The target is pheromone-binding protein Gp-9 from Solenopsis geminata.

Target sequence: SRDSAKKIGSQYDNFETCITEHGLTEDDIFSIGEVSSGNHKTNHEDTELHKNGCVIQCMLEKDGLMSGADYDEEKMREDYIKETGAQPGDQRIEALNACMHETKDMEDKCDKSLVLVACVLAAEAVLADSSEAA

Starting nanobody, numbered sequentially along the chain: DVQLVESGGGLVQPGGSLRLSCAASGFTSYFNINGWFRQAPGKEREFIGAIISTRGSAWYAYSEKGRFTISRDNSKNTLYLQMNSLRPEDTAVYYCAAALVNLSKLKLKLYWGQGTLVTVSS

This is the structural model for those sequences.
Amino acid sequence: SRDSAKKIGSQYDNFETCITEHGLTEDDIFSIGEVSSGNHKTNHEDTELHKNGCVIQCMLEKDGLMSGADYDEEKMREDYIKETGAQPGDQRIEALNACMHETKDMEDKCDKSLVLVACVLAAEAVLADSSEAA
Amino acid sequence: DVQLVESGGGLVQPGGSLRLSCAASGFTSYFNINGWFRQAPGKEREFIGAIISTRGSAWYAYSEKGRFTISRDNSKNTLYLQMNSLRPEDTAVYYCAAALVNLSKLKLKLYWGQGTLVTVSS
């Protein structure tokens, strides 16, 4: 829909700005979807992970959710609820809190941001796939 | 090949305690989130709680936090669920789950155990 296209465009602007600020091109960055397909192109995995974390941190900072290595936890929760539609008592909110607590002492803002997103995605997968028991 | 195997289920009297184990094999100290779920006859699967592998942060569904505790022994790659003050309503098949994240490849995979039966009855 038009609303989805507007949201994609806004996110794309921040993404383009953030990859440019770090001297990267789109070929240097991969999404979770691209990685799950097995089409990761680089042989320097640790460096690439750090760069992806830096882009994530940049995007979080431009959205006002992070400053340097510091989360604004209340804004993180508010943004998460807005983006997911989570209701009060939703276990995904508790998962986000646990993920922020797990990463709170990390000093490198880029690595911290990567681990946070990975943690939230993993928690969501466990919670969403509860019906797949054989 | 990743496998999760639950054990420790069985018959226990109301008010008793039981510790379930979930032995994981086929993966190492990757970042992962381990969860416990249960399914009573005729009911939907219910989330009990989960634990994050690195620092051990855990969270629990609603009121189970007071009676149930999740822990992990990283040296044995084993997840535990300590259940105290058991009630007949806790009768269910208990499942463990793992979401494994390979940060080097940004791959996420979800695995389930086969379940272990806990019966709480006098």
């Amino acid at each position: 829909s038009r609303d989805s296209a507007k949201k994609i465009g806004s996110q794309y602007d921040n993404f383009e700005t953030c990859i440019t600020e770090h001297g990267l091109t789109e070929d240097d960055i991969f999404s979770i979807g691209e990685v799950s397909s097995g089409n990761h192109k680089t042989n320097h995995e640790d460096t690439e992970l750090h760069k992806n974390g830096c882009v994530i941190q940049c995007m979080l900072e431009k959205d006002g959710l992070m400053s340097g290595a510091d989360y604004d936890e209340e804004k993180m929760r508010e943004d998460y609820i807005k983006e997911t539609g989570a209701q009060p008592g939703d276990q995904r909110i508790e998962a986000l809190n646990a993920c922020m607590h797990e990463t709170k002492d990390m000093e490198d803002k880029c690595d911290k941001s990567l681990v946070l997103v990975a943690c939230v995605l993993a928690a969501e997968a466990v919670l969403a796939d509860s019906s797949e028991a054989a | 090949d990743v496998q999760l195997v639950e054990s420790g289920g069985g018959l226990v009297q109301p008010g008793g305690s039981l510790r379930l184990s979930c032995a994981a094999s086929g993966f190492t100290s990757y970042f992962n989130i381990n969860g416990w779920f249960r399914q009573a006859p005729g009911k939907e699967r219910e989330f009990i709680g989960a634990i994050i592998s690195t620092r051990g942060s855990a969270w629990y569904a609603y009121s189970e936090k007071g009676r149930f505790t999740i822990s992990r022994d990283n040296s044995k790659n084993t997840l535990y669920l300590q259940m105290n003050s058991l009630r007949p309503e806790d009768t269910a098949v208990y499942y463990c789950a793992a979401a494994l994240v390979n940060l080097s490849k940004l791959k996420l995979k979800l695995y389930w155990g086969q379940g272990t039966l806990v019966t709480v009855s006098s």

All structures and outcomes here are computed predictions, untested by experiment.

The first mutant is R55→G/A99→L. Binder R55, in CDR2, forms a salt bridge with target D105 and a backbone hydrogen bond to target E102, while A99, in CDR3, rests against target A122. The mutant is strongly disfavored by the calculation. No reliable pose emerges, so the cause is uncertain, but leucine may be too large for the space alanine occupies.

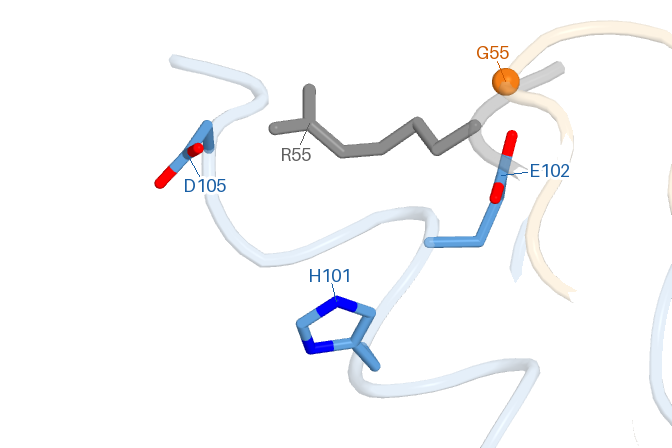
R55→G, with the old side chain gray, the new residue orange and target H101, E102 and D105 blue. Only one of the repeated predictions is pictured each time, with dashes for its possible hydrogen bonds; only those that persist from model to model count as bonds in the text.

With the starting design still the baseline, the next mutant is G56→R/V101→L. The backbone of binder G56 hydrogen-bonds to target E102, and binder V101, in CDR3, grazes target A118 and A122. The calculation strongly disfavors the pair and gives no dependable pose. The CDR2 turn may need glycine's conformational freedom, or leucine may crowd the target helix.

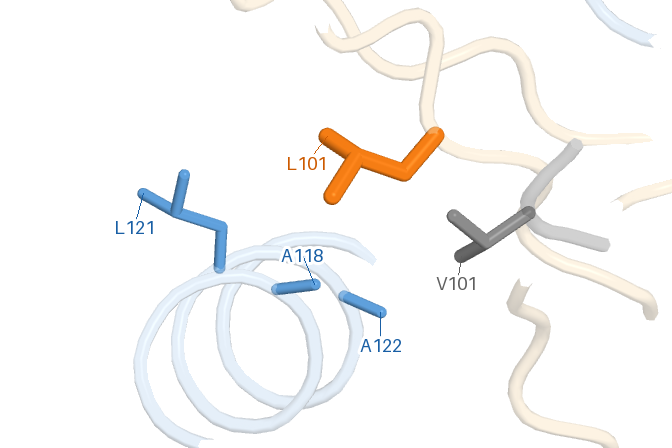
V101→L beside target A118, L121 and A122.

R55→G/A99→E removes the arginine that pairs with target D105 and replaces the alanine facing target A122. It too is strongly disfavored, again without a trustworthy pose. Burying a carboxylate against a methyl group would probably be costly, although the mutant does not separate the two mutations.

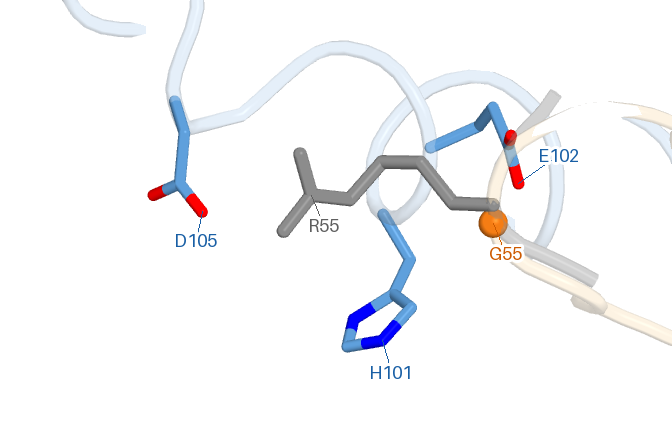
R55→G near target H101, E102 and D105.

R55→K/W59→F/L103→Y keeps a positive charge opposite target D105. Binder W59, in CDR2, covers target E94, A95, A98 and A123, while L103, in CDR3, just reaches target L49, V115 and A118. The calculation is essentially indifferent, and the baseline stays. In a shifted pose, K55 retains the salt bridge, F59 trades target A98 for L127, and Y103 settles against target L49, L114, V115 and A118. Binder CDR1 gains hydrogen bonds, but binder F47 and L110 lose contacts, so gains and losses may cancel.

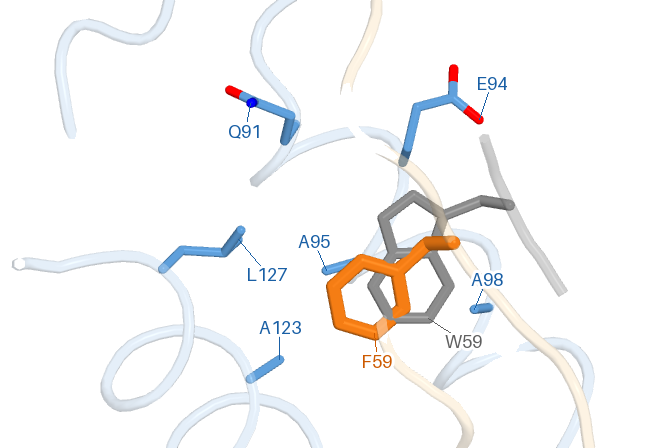
W59→F among target E94, A95, A98, A123 and L127.

R55→Q/K109→S removes two positive charges, the partner of target D105 and a CDR3 lysine with no lasting target contact. This mutant is favored by the calculation and becomes the baseline. Q55 gives up the salt bridge but stays against target E102 and adds a hydrogen bond to its backbone, while binder E44 meets target A134. The salt bridge appears dispensable, though either mutation could account for the gain.

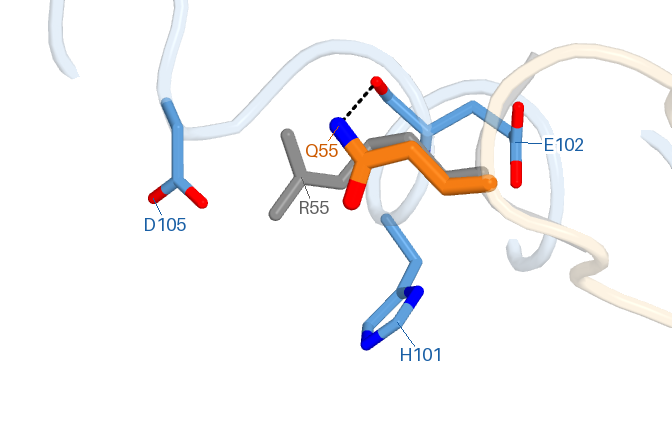
R55→Q beside target H101, E102 and D105.

Next comes I33→V/L106→F/K107→E. Binder I33, in CDR1, touches target C119, A122 and A123. In CDR3, L106 lies against target F30 and H44, and K107 brushes target G38. The calculation slightly favors the combination, and all three mutations are carried forward. V33 keeps only the two alanines, F106 contacts target F30 and V35, and E107 lightly touches that valine. An aromatic ring plausibly suits this hydrophobic patch, but its contribution is not isolated.

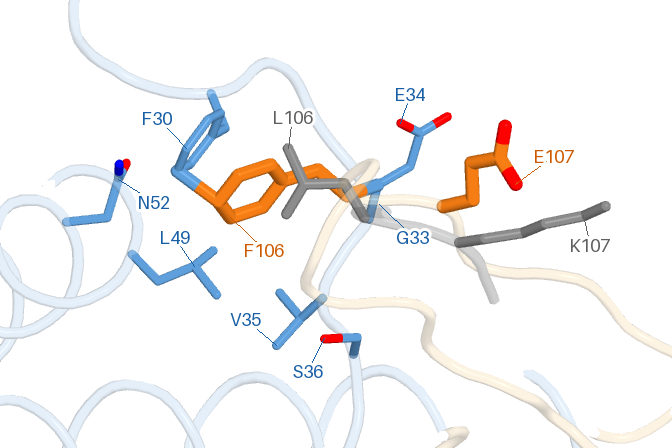
L106→F/K107→E near target F30, V35, S36 and L49.

S53→K/F106→Y changes a CDR2 serine at the fringe of target E102 and adds a hydroxyl to the ring facing target F30 and V35. The mutant is neither favored nor disfavored, and is not kept. Y106 extends to target H44 and L49 and hydrogen-bonds to target N52, while K53 finds no stable partner. The new hydrogen bond may only repay the cost of taking the hydroxyl out of water.

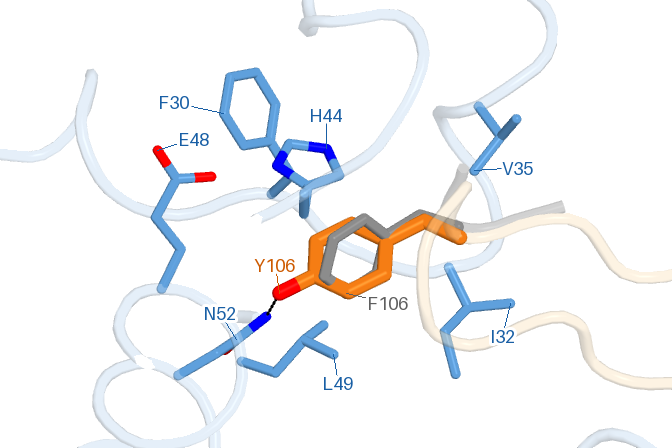
F106→Y with target F30, V35, H44, L49 and N52.

In Q55→G/S57→T, both original CDR2 residues hydrogen-bond to target E102, and S57 also touches target A98. The calculation shows no real preference, leaving the baseline in place. The pose moves, but G55 keeps its backbone bond, and T57 preserves serine's bonds while reaching target H101. Glycine thus seems tolerable at binder position 55, which points toward the A99 replacements as the likelier trouble in the earlier mutants.

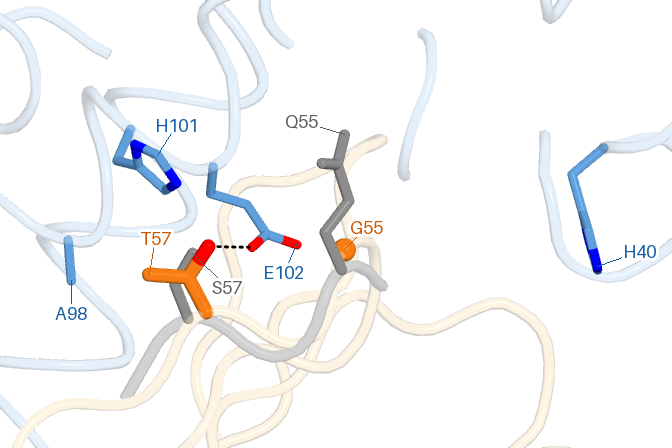
Q55→G/S57→T near target A98, H101 and E102.

Q55→G/V101→H again trims the glutamine beside target E102, and enlarges the valine that skims target A118 and A122. This pair is disfavored by the calculation. The new histidine contacts target A118 and L121 and hydrogen-bonds to the A118 backbone, yet binder S57 loses its close fit against target E102. Since G55 is tolerated alongside T57, the histidine is the likelier liability, despite its added contacts.

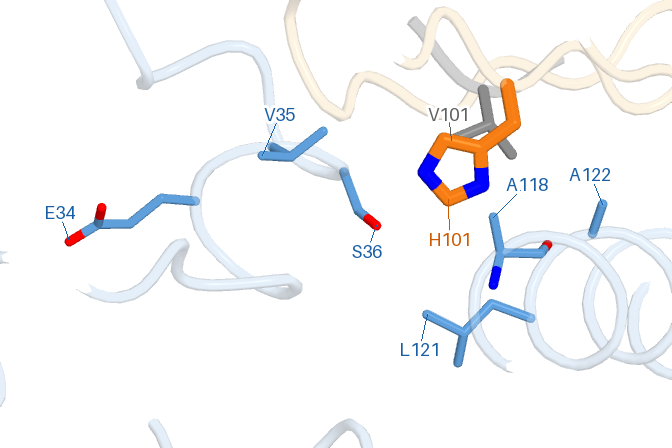
V101→H with target V35, A118, L121 and A122.

Q55→V/F106→W puts a branched hydrophobic residue in place of the glutamine at target E102 and enlarges the ring touching target F30 and V35. Slightly favored by the calculation, it becomes the new baseline. V55 still lies against target E102 and keeps its own backbone bond, while W106 spans target F30, I32, L114 and A118. The indole may help by bridging a target loop and helix, although valine could share the credit.

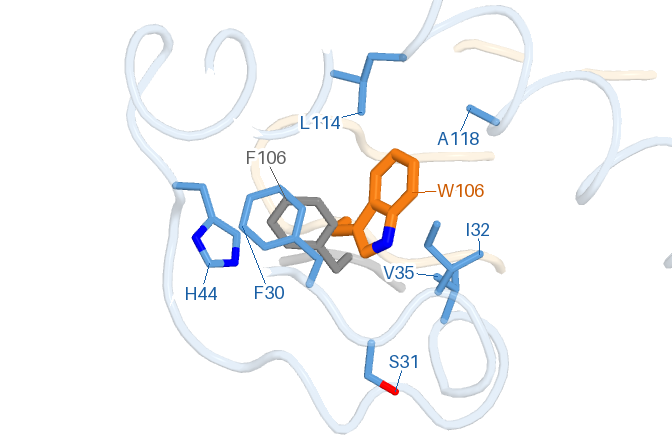
F106→W among target F30, I32, V35, L114 and A118.

N102→D/W106→F/L108→F lies wholly in CDR3. Binder N102 has no persistent contact, W106 makes the bridge just described, and L108 rests on target A122 and A125. The calculation disfavors this mutant. D102 remains unengaged, F106 no longer reaches target A118, and F108 loses target A122. Poorer coverage of these helix alanines is a plausible cause, though the added charge may also matter.

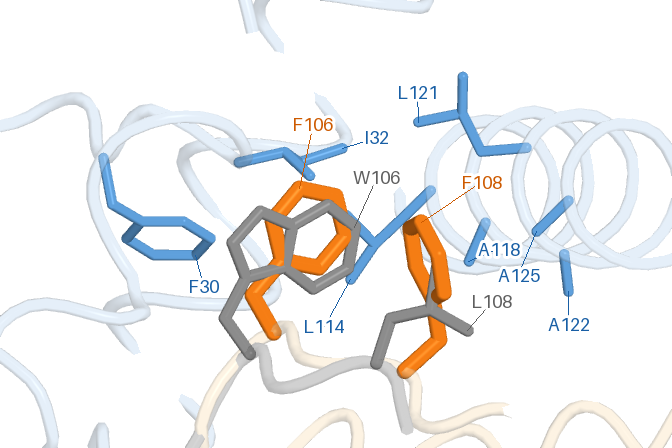
W106→F/L108→F with target F30, I32, L114, A118, A122 and A125.

In I52→N/K105→N, the CDR2 isoleucine starts out nestled among target A98, C99, E102 and C119, and the CDR3 lysine touches target N43. The result is strongly disfavored. N52 keeps only a glancing contact with target C119, N105 moves to target I32, and the shifted binder loses the backbone bonds from V55 and G56 to target E102. A polar amide probably cannot replace isoleucine in this largely nonpolar site.

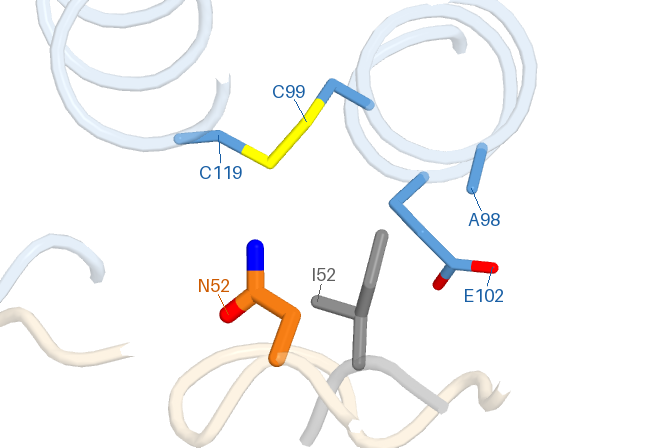
I52→N among target A98, C99, E102 and C119.

I52→T/S104→G/L108→F alters the same isoleucine, a CDR3 serine bonded backbone to backbone with target H44, and the leucine on target A122 and A125. It is disfavored by the calculation. In an altered pose, T52 hydrogen-bonds to target E102 but loses target C99, G104 pairs with the backbone of target F30, and F108 touches target S1 and A125. Binder S57 loses bonds to target E102, suggesting that threonine seats CDR2 less well, though the other mutations may contribute.

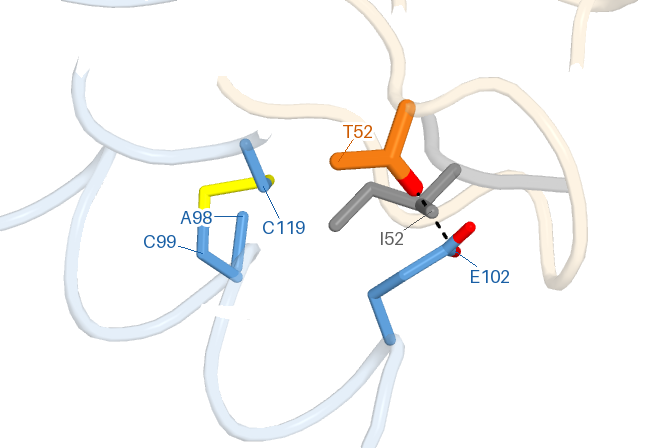
I52→T among target A98, C99, E102 and C119.

I52→T/W106→Y replaces both the isoleucine beside target C99 and C119 and the tryptophan reaching from target F30 to A118. The calculation disfavors this mutant as well. As the binder shifts, T52 holds only target E102, and Y106 touches target F30 and bonds to the backbone of target S1. Binder S57 again loses its bonds to target E102. The new polar contacts seem a poor exchange for hydrophobic ones.

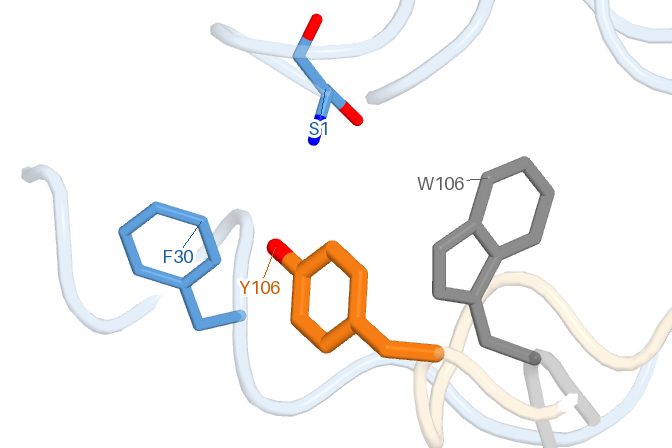
W106→Y near target S1 and F30, with the old binder superimposed on the new pose.

I52→Y/G56→R enlarges two CDR2 residues, the isoleucine contacting target A98, C99, E102 and C119 and the glycine whose backbone bonds to that glutamate. The pair is strongly disfavored by the calculation. The pose changes, with Y52 leaving target A98 and C99 for V115, and R56 touching target E102 without the backbone bond. Tyrosine may be too bulky, but both mutants containing R56 fare very poorly, so the blame cannot be assigned.

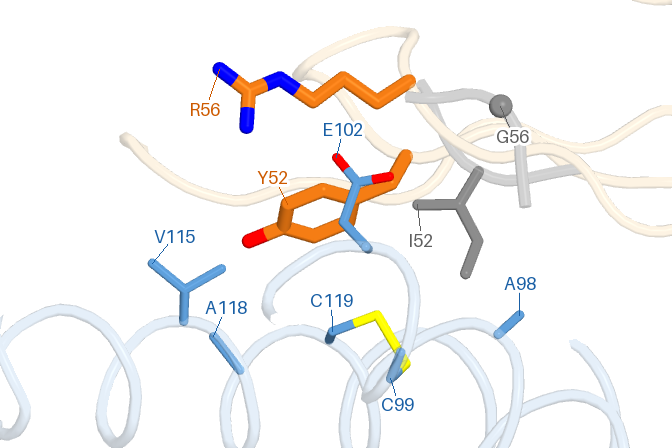
I52→Y/G56→R with target A98, C99, E102, V115 and C119.

The best design carries I33→V/R55→V/L106→W/K107→E/K109→S. The calculation strongly favors it over the start, and its interface is predicted with moderate confidence.

Final sequence: DVQLVESGGGLVQPGGSLRLSCAASGFTSYFNVNGWFRQAPGKEREFIGAIISTVGSAWYAYSEKGRFTISRDNSKNTLYLQMNSLRPEDTAVYYCAAALVNLSKWELSLYWGQGTLVTVSS

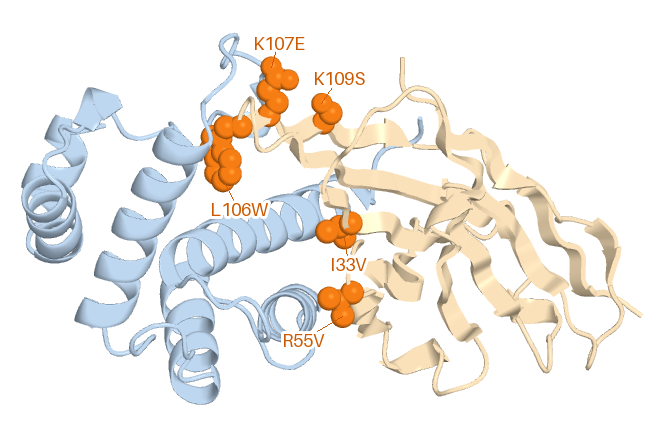
The final complex, with the target pale blue, the binder pale orange and the side chains that differ from the start as orange spheres.

Against Gp-9, the predictions favor hydrophobic coverage of the alanine-rich target helices, together with hydrogen bonds from CDR2 to target E102. Binder I52 appears central, since every mutant placing a polar or aromatic residue there is disfavored, though always alongside other mutations. The preferred CDR2 keeps glycine at 56 and a small hydroxyl residue at 57. Position 55 bonds through its backbone, accepts varied side chains and needs no positive charge.

At binder position 106, the predictions lean toward a large aromatic residue, with tryptophan linking target F30 and I32 to L114 and A118. Binder F31, V33, W59, A99, L108 and L110, with framework F37, F47 and W112, supply the remaining nonpolar surface. The calculations argue against enlarging binder A99, V101 or L108, although none is tested alone, and against gaining new contacts at the expense of the CDR2 hold on target E102.